# Fitting a nanobody to the RWD domain of RNF25

How can a binder cover scattered hydrophobic groups without stranding the polar ones between them? This site on the RWD domain of the mouse E3 ubiquitin-protein ligase RNF25 poses that problem across a strand, a helix and nearby loops. All structures here are computer models, and all outcomes are predictions drawn from them rather than measurements.

Target sequence: SEVEVLESIYLDELQVMKGNGRSPWEIFITLHPATAEVQDSQFVCFTLVLRIPVQYPHEVPQISIRNPRGLSDEQIHKISQALGHVAKEGLGTAMLYELIEKGKEILTDN

Starting nanobody: EVQLVESGGGVVQPGGSLRLSCAASGFTFSDYNLYWYRQAAGIERELIAAISKGGRASYVDSVKGRFTISRDNSENTMYLQMNSLRAEDTGLYYCARLGFSGRDYSIYFSIDSWGQGTLVTVSS

In silico complex, binder last:
Amino acid sequence: SEVEVLESIYLDELQVMKGNGRSPWEIFITLHPATAEVQDSQFVCFTLVLRIPVQYPHEVPQISIRNPRGLSDEQIHKISQALGHVAKEGLGTAMLYELIEKGKEILTDN
Amino acid sequence: EVQLVESGGGVVQPGGSLRLSCAASGFTFSDYNLYWYRQAAGIERELIAAISKGGRASYVDSVKGRFTISRDNSENTMYLQMNSLRAEDTGLYYCARLGFSGRDYSIYFSIDSWGQGTLVTVSS
């Protein structure tokens, strides 16, 4: 499944809380910039939480940013908006990888 | 004020066709994902089809191949073409708008607007 593929890509960075037929799945991953300047970029991060509804991908996931570090409120707002846009445009398709990678991209570009 | 108004419901024989419309007003139609739901008597509303703001359609298995969702952003209208109708398709059909709100660094998606519904009855 899509989540199993993500687990193989992100390994122990990804935490999965399995759902059942009545409860949604949740995945947790702390994102860092993918820059060569590791020391400075390690102060900038946030945890992306994706709550996956039962009807996913026909319904979009809920997106939360938790424990941001090194980011202003304005930057966090921009990240939230960008991820929301990706989710809305990804309706009907597997979008979780794109959401995670978009989060990393935004951190790297800032 | 956000308004969604369904039309096109009616009585049809099994195997027949109907085309439902959802006229929208009070918001920027092209910015929103939209859904069709249906509700049979004694059952919770169920999602049947979705269409993204960019026009990508998605269907649950029970209607796939029989129903076609579409949108016309210039007319602020979403459609549901229903073919090969079955008795189990009988119910109230609602259009719905996917709402989007940010709070405490989170983006929440939920249906924030519903139409009143249009009745589809499939009977011999």

Numbering runs sequentially along each chain and follows no antibody scheme. Each variant is made from, and compared with, the best design so far.

## 1. K53R

Q: What does K53R do in the nanobody's CDR2?

A: Predicted affinity decreases. Lys53 sits near a like charge, the target's Lys88, and arginine keeps that charge. The variant cannot be placed reliably on the target, so the cause is unclear. Lysine stays.

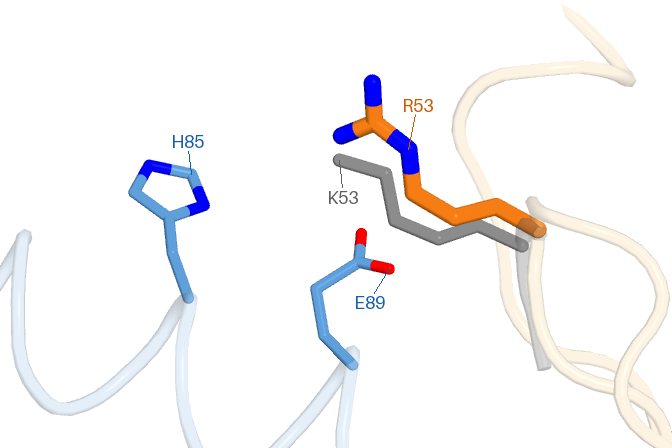
K53R near target His85 and Glu89, with the old side chain gray, the new one orange and target residues blue. Throughout, dashed lines are the polar contacts of just the one model drawn; the text goes by what most predictions agree on, which may be fewer bonds.

## 2. K53R, F100M and S106R

Q: What if K53R comes with F100M and S106R in CDR3?

A: Predicted affinity is about the same. In the starting nanobody, Phe100 rests against target Gln81 and Gly84, while Ser106 hydrogen-bonds to target Ser64. The variant's modelled arrangement is too uncertain to show what replaces these contacts, and none of the substitutions is kept.

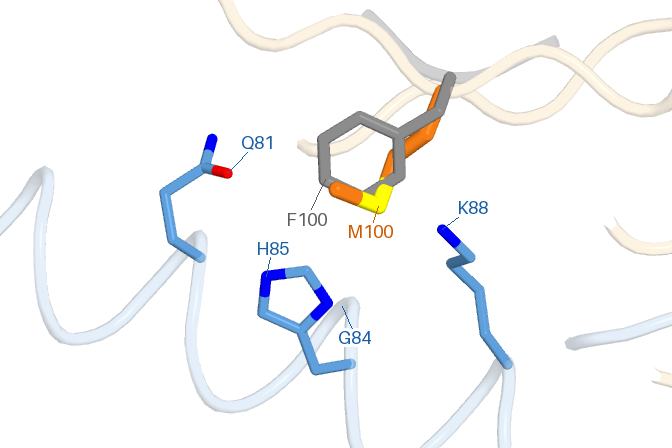
F100M beside target Gln81, Gly84, His85 and Lys88.

## 3. K53H

Q: How does K53H fare in CDR2?

A: The variant is predicted to bind more tightly. Where lysine faced a like charge, His53 contacts target Lys88 and hydrogen-bonds to target Glu89. Histidine is mostly neutral, so it plausibly eases repulsion while offering a polar partner. Nanobody Asp31 and Tyr35 also gain hydrogen bonds, and K53H is carried forward.

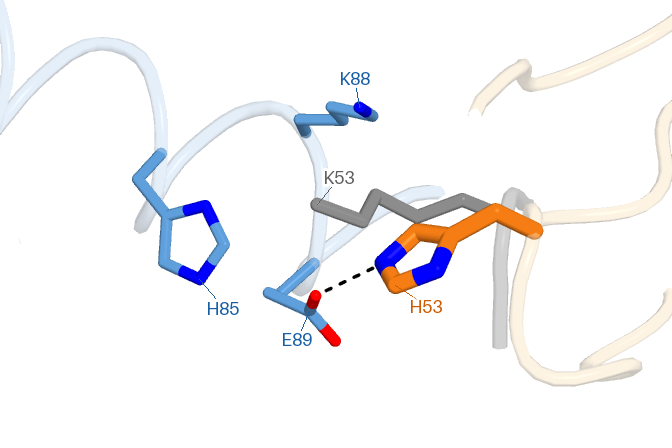
K53H with target His85, Lys88 and Glu89.

## 4. N33P

Q: What follows from N33P in CDR1?

A: Predicted affinity hardly moves. Asn33 hydrogen-bonds to the backbone of target Lys88 and touches target Leu91. Proline cannot donate that bond but lies against both residues, while nanobody His53 loses its bond to target Glu89. Gains in packing may offset the polar losses. Asparagine stays.

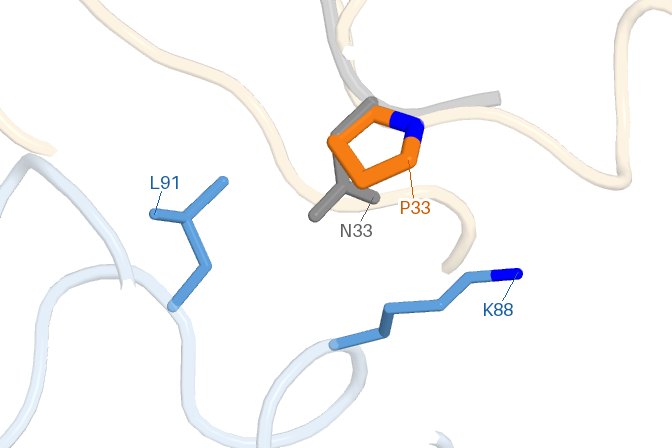
N33P next to target Lys88 and Leu91.

## 5. L98F

Q: What is the effect of L98F in CDR3?

A: The variant is far less likely to bind, by the model. Leu98 only grazes target Val60, and phenylalanine leaves no dependable picture of the complex. The larger ring might crowd the interface or disturb CDR3. Leucine is retained.

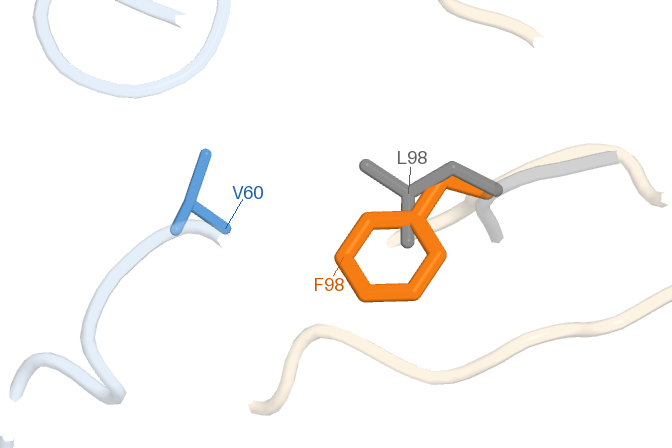
L98F near target Val60.

## 6. F100L

Q: How does F100L, also in CDR3, compare?

A: Predicted affinity is essentially unchanged. Leucine keeps phenylalanine's contact with target Gly84 but loses target Gln81. Elsewhere, nanobody Arg56 gains a hydrogen bond to the backbone of target Leu91, while nanobody His53 parts from target Glu89. The ring appears dispensable, but the substitution is not adopted.

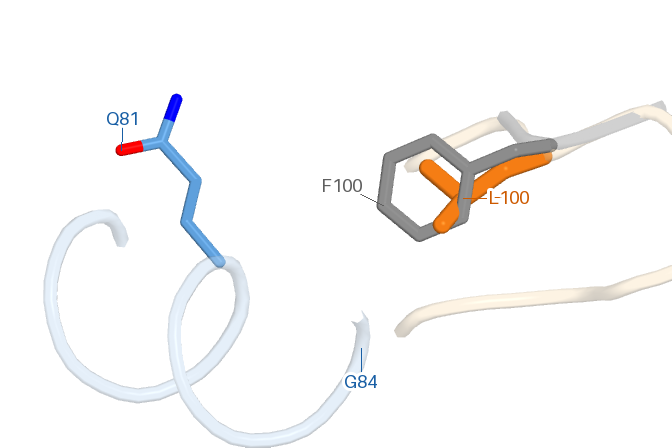
F100L alongside target Gln81 and Gly84.

## 7. N33Y

Q: What happens with N33Y in CDR1?

A: Predicted affinity is much lower. Asparagine fits against target Lys88 and Leu91, whereas the tyrosine variant has no trustworthy placement. Since compact proline is tolerated here, bulk is a likelier problem than the lost hydrogen bond. The variant is set aside.

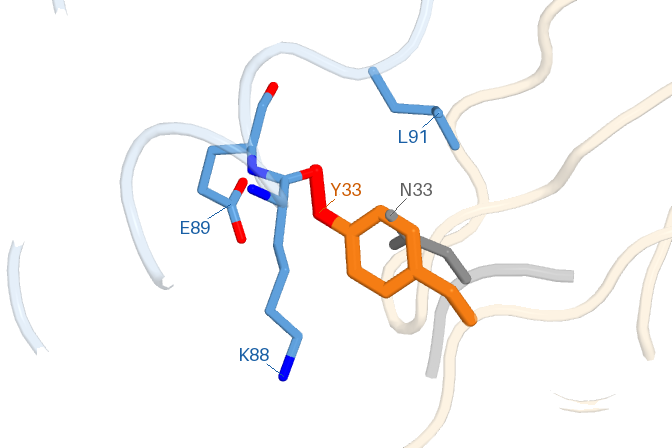
N33Y with target Lys88, Glu89 and Leu91.

## 8. H53R, G102I and I107V

Q: What comes of combining H53R in CDR2 with G102I and I107V in CDR3?

A: Together they are expected to help slightly. Arg53 replaces histidine's hydrogen bond to target Glu89 with a salt bridge. Gly102 had no lasting contact, but Ile102 reaches His77, Ser80 and Gln81 on the target helix. Val107 preserves isoleucine's backbone bond to target Ile63 and contact with target Ser80, and adds packing against target Ile63 and Gly84.

All three are carried forward, though none can be credited alone. Arginine's poorer showing in variant 1 suggests that its value may depend on the surrounding sequence.

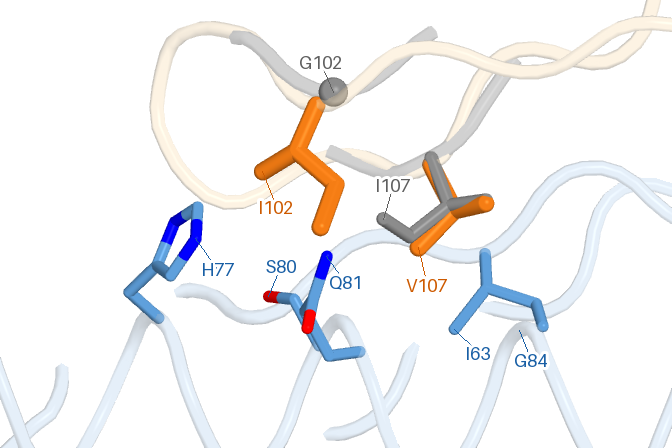
I107V and G102I among target Ile63, His77, Ser80, Gln81 and Gly84.

## 9. S106E

Q: What does S106E do in CDR3?

A: The variant is predicted to bind more weakly. Like serine, glutamate touches and hydrogen-bonds to target Ser64, so the local contacts do not explain the drop. Elsewhere, nanobody Tyr37 gains a hydrogen bond, Asp31 and Tyr105 lose backbone bonds, and Val107 leaves target Gly84. Serine stays.

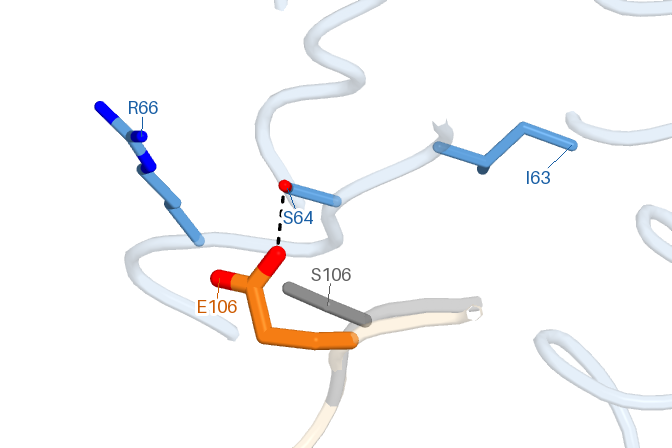
S106E near target Ile63, Ser64 and Arg66.

## 10. F100M and S106E

Q: What if S106E is paired with F100M?

A: Predicted affinity increases. Phe100 contacts target Lys88 in the best design so far, and flexible Met100 reaches both that residue and target Gly84. Glu106 keeps the bond to target Ser64 and adds a salt bridge with target Arg51.

The losses seen in variant 9 recur. Only F100M separates these two variants, so methionine is expected to help when Glu106 is present, perhaps by letting the loop settle differently. Both substitutions are kept.

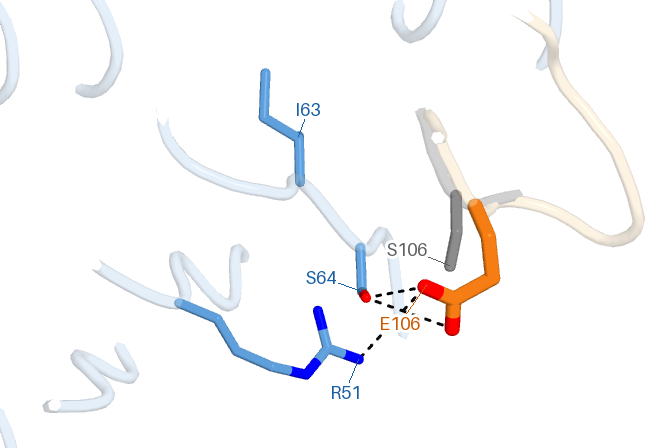
S106E with target Arg51, Ile63 and Ser64.

## 11. V107I

Q: How does V107I, restoring the starting residue in CDR3, fare?

A: It is expected to hurt slightly. Both residues bond to the backbone of target Ile63 and nestle against target Ile63 and Ser80. With isoleucine, nanobody Arg53 comes near the like charge of target Lys88, which may outweigh added packing by nanobody Leu47 and Arg56. Valine remains.

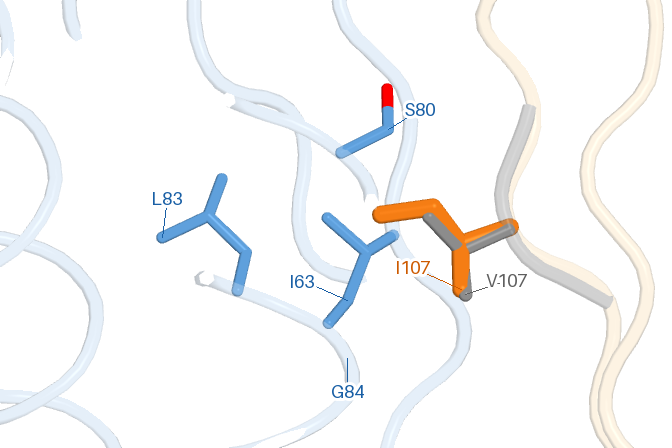
V107I amid target Ile63, Ser80, Leu83 and Gly84.

## 12. N33P

Q: What does N33P do in the present sequence?

A: Predicted affinity is higher. Proline gives up asparagine's bond to the backbone of target Lys88 while still touching that residue and target Leu91. Nanobody Tyr35 gains a bond to the backbone of target His58, and nanobody Leu47 meets target Gln55, although some packing on target Glu89 and Leu91 disappears.

The same substitution was neutral in variant 4, so proline's rigidity may pay off only alongside the intervening changes. N33P is carried forward.

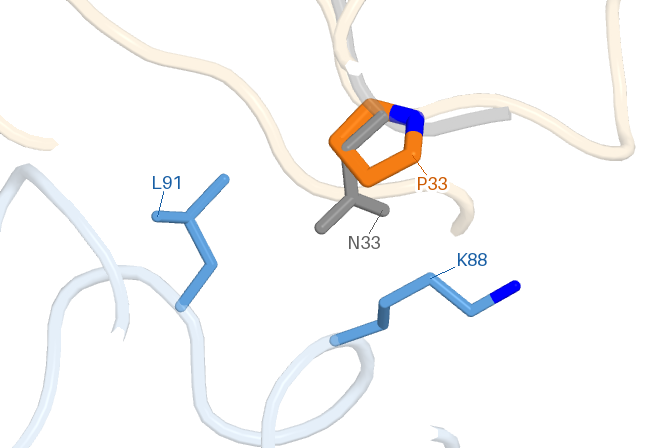
N33P beside target Lys88 and Leu91.

## 13. Y59H and Y105S

Q: What results from Y59H in CDR2 together with Y105S in CDR3?

A: Predicted affinity stays about level. Nanobody Tyr59 makes a backbone hydrogen bond to target His58, which the new histidine scarcely reaches. Ser105 keeps tyrosine's backbone bond and packing with target Ile65 but loses target Pro68, Asp73 and Ile76. A new salt bridge from nanobody Glu106 to target Arg66 may compensate. Neither substitution is kept.

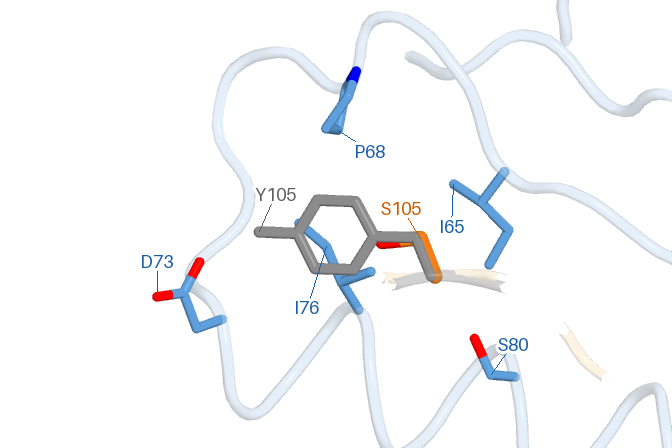
Y105S with target Ile65, Pro68, Asp73, Ile76 and Ser80.

## 14. Y108T

Q: What is the effect of Y108T in CDR3?

A: The variant is predicted to bind slightly more tightly. Tyrosine and threonine both merely brush target Gln62, so contacts do not account for the gain. Threonine's preference for extended backbones might suit this stretch beside the target strand. The substitution is kept.

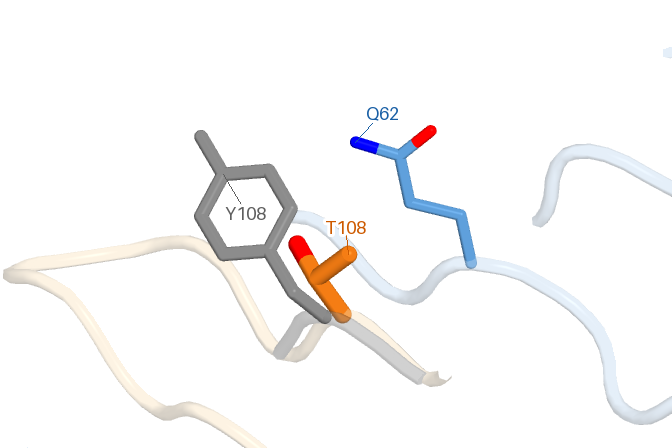
Y108T near target Gln62.

## The resulting design

Variant 14 is the best overall, with a predicted affinity far higher than the start's and an interface modelled with confidence. It carries N33P, K53R, F100M, G102I, S106E, I107V and Y108T.

Final sequence: EVQLVESGGGVVQPGGSLRLSCAASGFTFSDYPLYWYRQAAGIERELIAAISRGGRASYVDSVKGRFTISRDNSENTMYLQMNSLRAEDTGLYYCARLGMSIRDYEVTFSIDSWGQGTLVTVSS

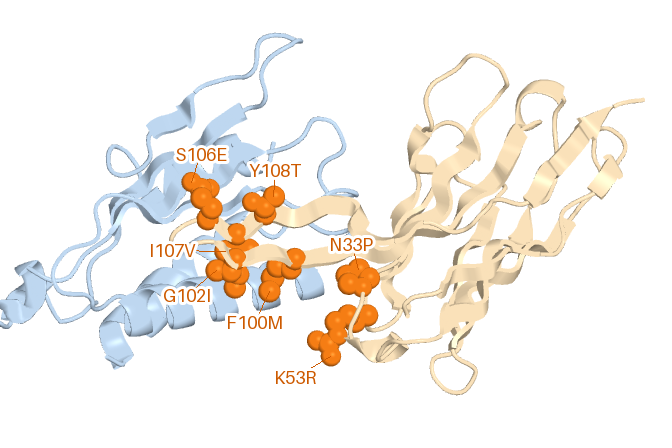
The final complex, with the target pale blue, the nanobody pale orange and side chains that differ from the start as orange spheres.

## What this target wants from a binder

The predictions favor a CDR3 that pairs its backbone with the target strand, through nanobody Tyr105 to target Ile65 and nanobody Val107 to target Ile63. Valine has a slight edge over isoleucine at 107. Hydrophobic side chains at nanobody positions 100, 102 and 109 cover the target helix from His77 to Lys88.

Around that core, the models favor compact proline at nanobody position 33 against target Lys88 and Leu91, with nanobody Tyr35, Ser58 and Tyr59 hydrogen-bonding to target His58. Position 53 does best when it engages target Glu89, as histidine or, in a suitable sequence, arginine. Glutamate at 106 is favored together with Met100 but not alone.

The predictions argue most strongly against aromatic bulk at nanobody positions 33 and 98, and more tentatively against a positive charge close to target Lys88.